# Mutating a minibinder against 2-C-methyl-D-erythritol 2,4-cyclodiphosphate synthase

The target is bacterial 2-C-methyl-D-erythritol 2,4-cyclodiphosphate synthase.

Target sequence: MPERRKKSKNNKPRRSSVSSSSSAKALKLRWVVGLGYDVHRLVKGRRLVLGGVEIPSNVGGLYGHSDADVLCHAVADACLGAFGLGDIGEHFPPSQPKWKNISSLLLLDWVRVAVEKKKGKIMHIDSTIIAQEPKIAPYRMRMKAQIAAALRLPPERVSVKATTPETLGALGRREGIAAMAVALGQY

Starting binder sequence: MMFRELYYNIAVARNLEEVEEAVNEVINQDVEKFIKFLKYAIKEVEEALKKMYADKDKKDEKLKFFIYAYEVLLEYLEYALEIFEEKLKEQ

A model of the two together, with the target as the first chain:
Amino acid sequence: MPERRKKSKNNKPRRSSVSSSSSAKALKLRWVVGLGYDVHRLVKGRRLVLGGVEIPSNVGGLYGHSDADVLCHAVADACLGAFGLGDIGEHFPPSQPKWKNISSLLLLDWVRVAVEKKKGKIMHIDSTIIAQEPKIAPYRMRMKAQIAAALRLPPERVSVKATTPETLGALGRREGIAAMAVALGQY
Amino acid sequence: MMFRELYYNIAVARNLEEVEEAVNEVINQDVEKFIKFLKYAIKEVEEALKKMYADKDKKDEKLKFFIYAYEVLLEYLEYALEIFEEKLKEQ
């Protein structure tokens, strides 16, 4: 949780660890993996936001609630899935208006907290944006920085890749943009 | 112009120092336009908070989380606005 302006400091307890037995502790770790996929329609007159970064677009932006950030949504589903917590839709049903304007970066912060409540830790994110246009590559480093900040990960633990659909199908006709993500987690 | 970039940097900030760092990257640009943008963003966040406050499910832990997150975001946006307004006085 971010700090309030009027509070002095966030005083979360810190775990003091350390012992010569750390290798035995590592043998009891459980690795988990989750997968996320999301797709949104492109519409004229909307801003295009991916990974918390606004991208100039001649093909419009993504339709949906709030920022419609398809990459953040795929990452969220990957993280939730890794820990058996379902997906965004189960936690924030689209039928409930109170969730319609939730920022996707703040949604990722909530996902981090939900994973922590399960005693889990997100260890790594890999992701791919599938878009015919616009070019994504110039923005990938900013996207990884924003996702890492929202999940409280080092940026090197987040990978954002892009590929085109090779003009094939609905994505190739610029009708939408898709994203997929994989999350590695640990208990 | 990177008005929305500032907003997203503030949304992930963990404290006021990080807000100040984000502002400092753009403080020497279009100060009046950033002020206009921040006032608009503050209104959007205030409207979101009003809807959340009106929700009757006061025990919903998810609702409590987002109310707090948006209250902090509002405070951070107001702090950013203060910095830009002070910069304008220096011009």

Every structure and binding outcome here is predicted rather than measured.

## R4→L + N9→T

Binder R4 lies against target E54 and R47, a like charge, while binder N9 hydrogen-bonds to target Q146. What happens with leucine and threonine in their places?

Predicted affinity is higher, and this becomes the parent sequence. L4 touches target R47, V49 and E54, with a backbone hydrogen bond to E54, and T9 keeps the Q146 bond. Binder F3 and Y8 gain hydrogen bonds to target E54 and D67, respectively. Relief of charge repulsion plausibly helps, though neither mutation is tested alone.

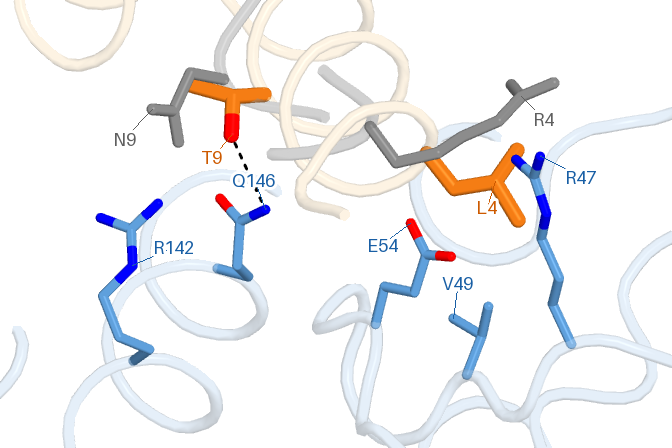
R4→L + N9→T near target R47, V49, E54 and Q146, with old side chains gray, new ones orange and target residues blue. Dashes in these pictures mark polar contacts in a single prediction; the text follows the consensus of the predictions, so the two can differ.

## E5→H + F66→R + L73→K

Binder E5 forms a salt bridge with target R142, and L73 grazes target L106. Binder F66 sits in a pocket of target F92, W99, I102, L106, L107 and W110. How do histidine, arginine and lysine fare?

The variant ranks far worse and is dropped. It cannot be placed reliably on the target, so its contacts are unknown. Putting a charge into the hydrophobic pocket is a likely cause, though the other mutations may contribute.

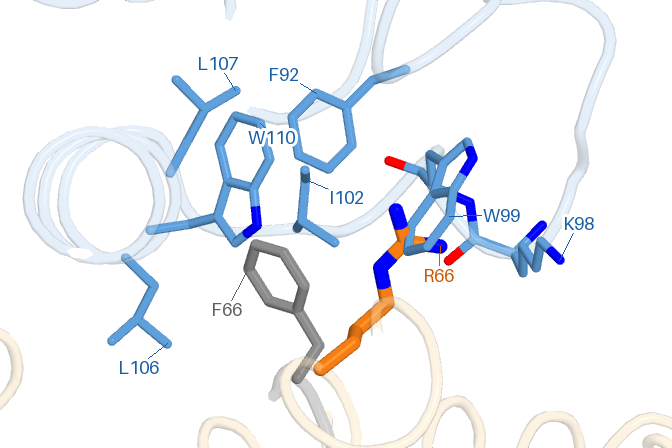
F66→R, overlaid on the parent sequence's pose, among target F92, W99, L106 and W110.

## M2→K + A69→L

Binder M2 brushes target E54, and A69 rests on target L106. What do a positive charge and a larger hydrophobic side chain bring?

Computed binding goes down, so the parent sequence stays. K2 finds no lasting partner, and the backbone bonds to target E54 disappear. L69 reaches target L106 and D109, where a greasy group may suit the carboxylate poorly.

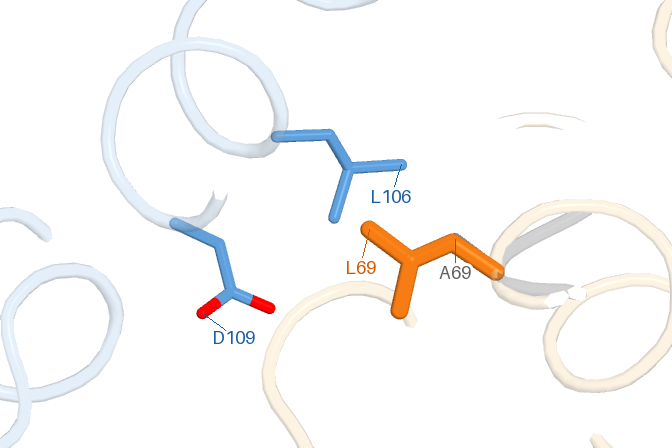
A69→L beside target L106 and D109.

## V12→M + K62→N

Binder V12 touches target L105, A149 and A150. K62 lies along target F92, W99 and W110 and hydrogen-bonds to the H91 backbone. How do methionine and asparagine compare?

They come out far behind in the prediction and are discarded. M12 touches target L105, L106 and A150. N62 stays against the aromatics but bonds to target W110 instead of H91. Asparagine may lack lysine's reach, though methionine's share is unknown.

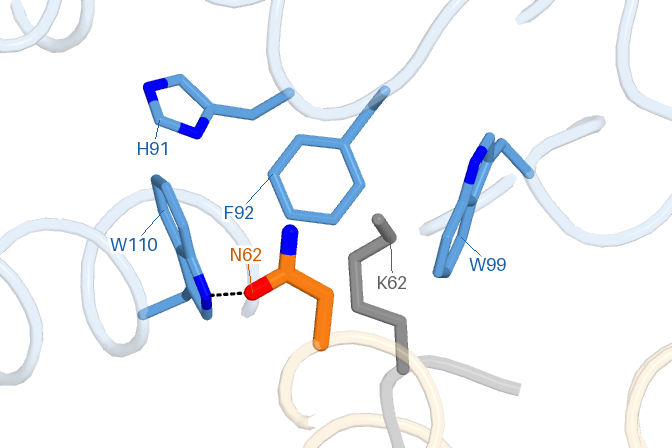
K62→N with target H91, F92, W99 and W110.

## K51→N + A69→R

Binder K51 has no stable partner on the target, and A69 touches target L106. What follows from removing a positive charge at 51 and adding one at 69?

The pair is predicted to boost binding and joins the parent sequence. N51 makes no lasting contact, while R69 keeps target L106 and forms a salt bridge with D109, despite nearby target R152. Pairing with that acid, which leucine cannot do, is the likeliest benefit.

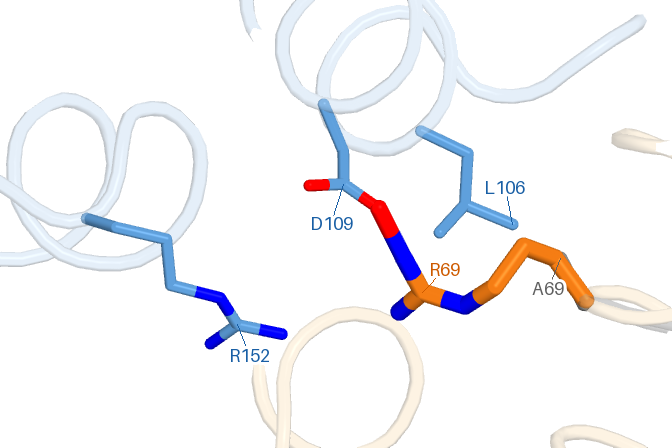
A69→R with target L106, D109 and R152.

## M1→L + L4→I + Y70→R

Binder M1 skims target R142, and L4 covers target R47, V49 and E54. Y70 leans on target L106 and hydrogen-bonds to the S103 backbone. Which way do these mutations move the prediction?

Predicted affinity is lower, and none is kept. L1 loses touch, I4 retains only target E54, and R70 merely grazes target K100, N101 and I102. Thinner packing at 4 and the lost tyrosine bond could both matter.

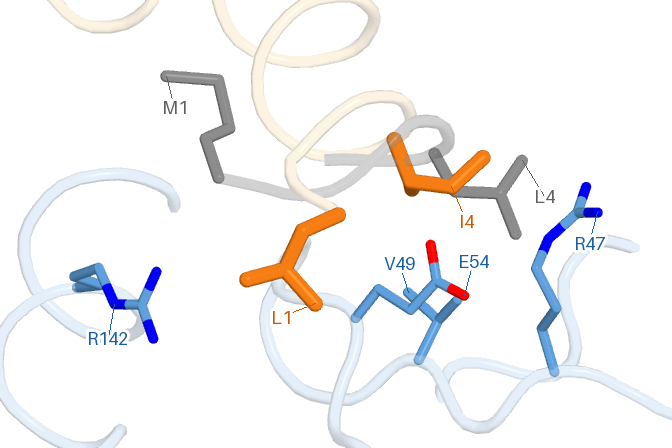
M1→L + L4→I near target R47, V49, E54 and R142.

## M52→E + L63→F

Binder M52 lightly touches target K98 and I102, and L63 also lies against K98. What do an acid and an aromatic ring do beside this lysine?

Computed binding goes down sharply, leaving the parent sequence unchanged. E52 only brushes target K98, without a salt bridge. F63 adds target W99, but binder F3, L4 and Y8 lose interactions, suggesting that the binder shifts.

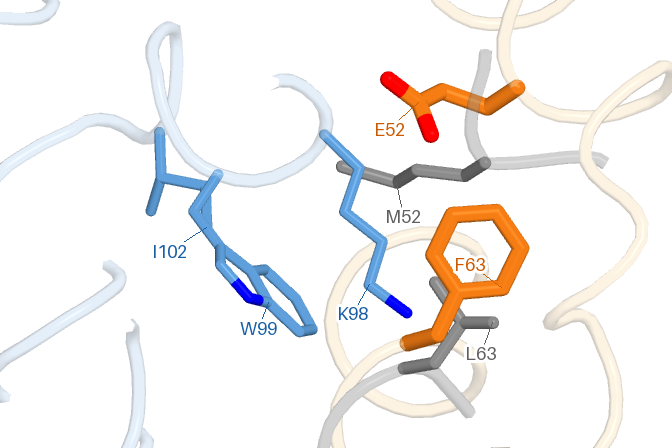
M52→E + L63→F near target K98, W99 and I102.

## F3→I + R14→P + L63→F

Binder F3 touches target R47 and makes a backbone bond to E54. R14 meets the like-charged target R152, and L63 rests on target K98. Where does this combination land?

It ranks far worse and is set aside. I3 only skims target R47 and E54, P14 has no steady partner, and F63 again meets target K98 and W99. The recurring phenylalanine is suspect, although the other mutations also cost contacts.

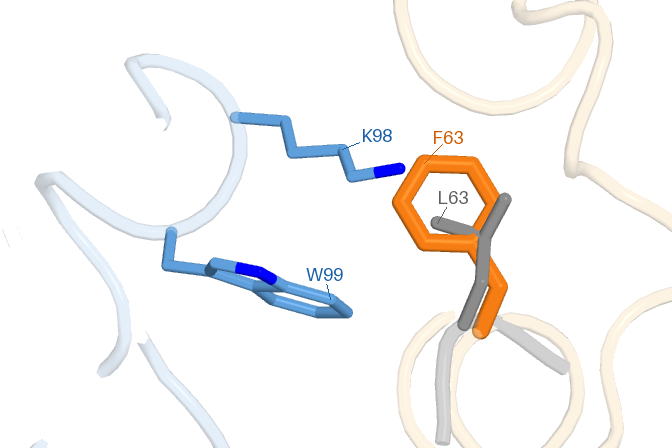
L63→F beside target K98 and W99.

## V12→Y + R69→K

Binder V12 sits on target L105 and A150, while R69 touches target L106 and pairs with D109. What comes of a larger residue at 12 and a different cation at 69?

Predicted affinity is about level, and the parent sequence stands. Y12 spreads over target L106, D109, A149 and A150, and K69 preserves the salt bridge. Either cation may serve, though opposing effects could be cancelling.

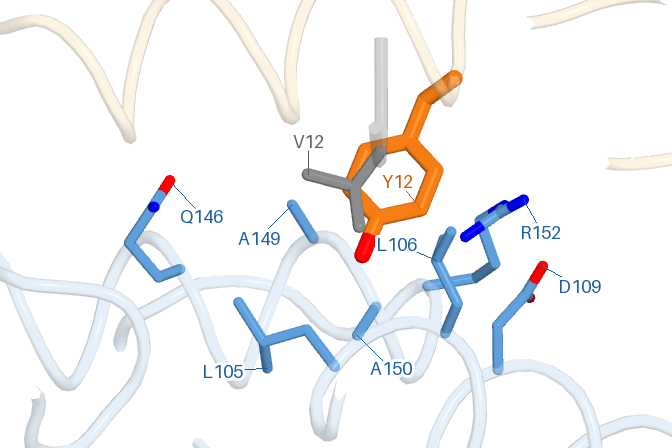
V12→Y among target L105, L106, D109, A149 and A150.

## K62→F + F66→G

Binder K62 bonds to the target H91 backbone, and F66 fills the hydrophobic pocket. What if the aromatic ring sits at 62 instead, with glycine at 66?

This is predicted to diminish binding greatly and is not adopted. F62 touches target H91, F92, W99, W110 and A114 but lacks the hydrogen bond. G66 scarcely reaches target W110. The emptied pocket probably costs more than a neighboring ring can repay.

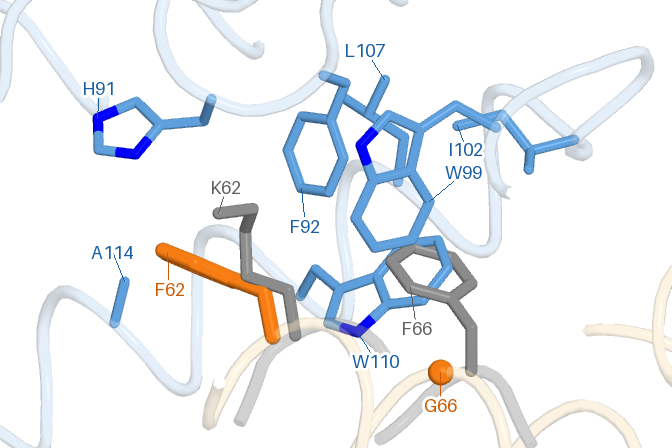
K62→F + F66→G among target H91, F92, W99, W110 and A114.

## F65→Q + F66→L

Binder F65 lies over target D109 and W110, next to F66 in the pocket. How does the design respond when glutamine and leucine replace the rings?

It falls far behind in the prediction, and both phenylalanines stay. Q65 touches target W110 and V113, while L66 reaches only target F92 and W99. Leucine seems too small for the pocket, although the mutation at 65 may also hurt.

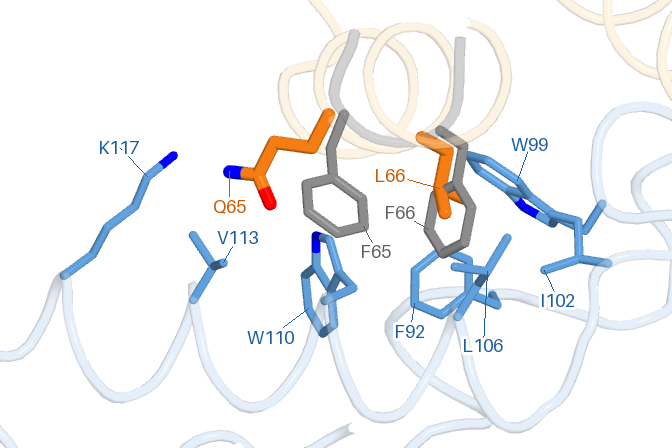
F65→Q + F66→L with target F92, W99, W110 and V113.

## V12→I + F34→W + A48→S

Binder V12 contacts target L105 and A150, whereas F34 and A48 have no regular target partners. What does enlarging each of them do?

The design comes out ahead in the prediction and becomes the parent sequence. I12 adds target A149, S48 grazes target K100, and W34 stays off the interface. Snugger packing at 12 is a reasonable guess, but effects within the binder cannot be excluded.

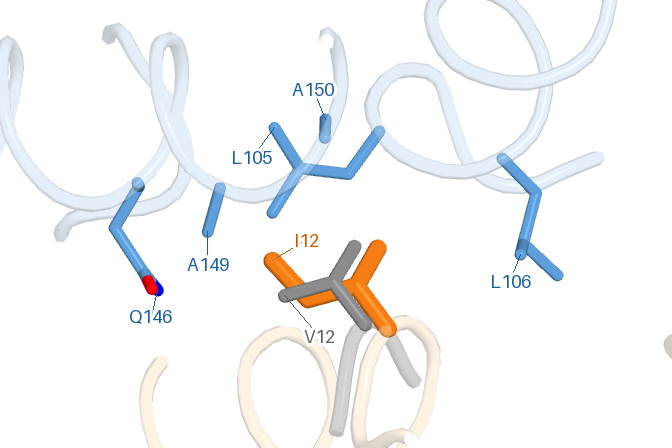
V12→I beside target L105, A149 and A150.

## L16→K + D60→N

Binder L16 makes no lasting target contact, and D60 forms a salt bridge with target K98. What is the effect of adding a lysine and neutralizing the acid?

Computed binding hardly moves, and the parent sequence is retained. K16 finds no partner, and N60 only brushes target K98 and W99. The bridge appears dispensable, perhaps because binder D55 also pairs with that lysine.

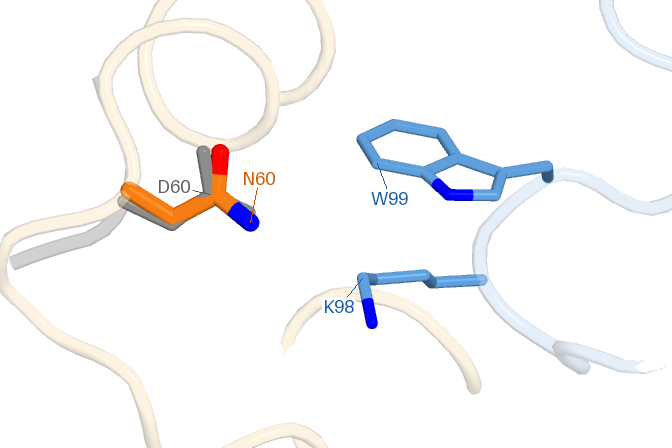
D60→N near target K98 and W99.

## T9→N + E20→W + F66→W

Binder T9 bonds to target Q146, E20 lies off the interface, and F66 occupies the pocket. How does restoring asparagine while adding two tryptophans turn out?

Predicted affinity is much lower, so the mutations are dropped. N9 keeps the bond, W20 has no steady target contact, and W66 touches the same residues as phenylalanine. Those contacts do not explain the fall, but losses at binder F3 and L4 hint that the bigger ring displaces the binder.

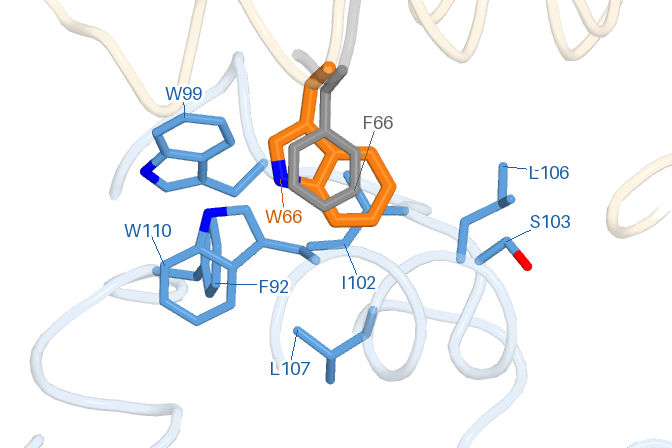
F66→W among target F92, W99, I102, L106, L107 and W110.

## M2→R + Y68→R

Binder M2 rests on target E54 and P56, while Y68 has no consistent target partner. What does arginine do at each?

The variant ranks about the same and is not carried forward. R2 keeps those contacts and adds a salt bridge with target E54, while R68 remains unengaged. A bridge on a flexible terminus may be worth little.

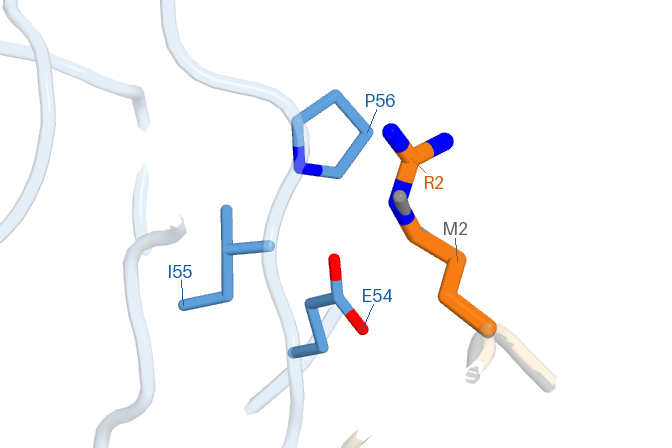
M2→R beside target E54, I55 and P56.

## L63→Y + E78→Y

Binder L63 now touches target K98 and W99, and E78 has no stable target contact. What happens when both become tyrosine?

Computed binding goes down steeply, and neither is kept. Y63 meets the same residues and Y78 stays unengaged. Binder D55 and D60 lose interactions with target K98, while binder D57 gains a salt bridge to it. An aromatic ring at 63 may crowd this region, though it is never tested alone.

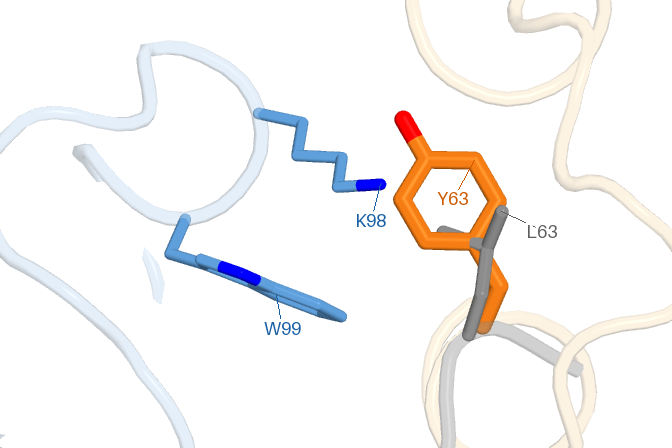
L63→Y beside target K98 and W99.

## R4→L + N9→T + V12→I + F34→W + A48→S + K51→N + A69→R

The best design from these rounds carries these seven mutations. It ranks far better than the start, and its interface is predicted with confidence.

Final binder sequence: MMFLELYYTIAIARNLEEVEEAVNEVINQDVEKWIKFLKYAIKEVEESLKNMYADKDKKDEKLKFFIYRYEVLLEYLEYALEIFEEKLKEQ

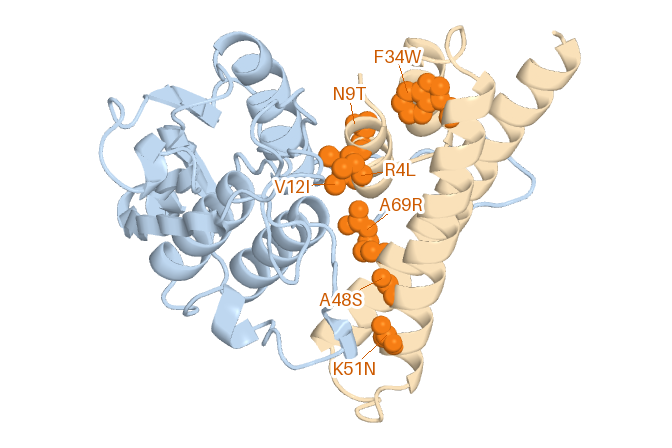
The final complex, with the target pale blue, the binder pale orange and side chains that differ from the start as orange spheres.

What, then, does this target want? The predictions favor phenylalanine at binder position 66, in the pocket around target F92, W99 and W110. Nearby, they favor binder K62 reaching the target H91 backbone, leucine at 63, a cation at 69 facing target D109, and keeping binder F65 and Y70. On the binder's first helix, they favor leucine at 4 against target R47 and V49, a hydrogen-bonding residue at 9 for target Q146, and a hydrophobic one such as isoleucine at 12.

The predictions argue against charged, smaller or larger residues at 66, aromatics at 63, and replacing K62, while salt bridges from binder positions 2 and 60 seem optional. Because every round combines mutations, each of these preferences remains an inference.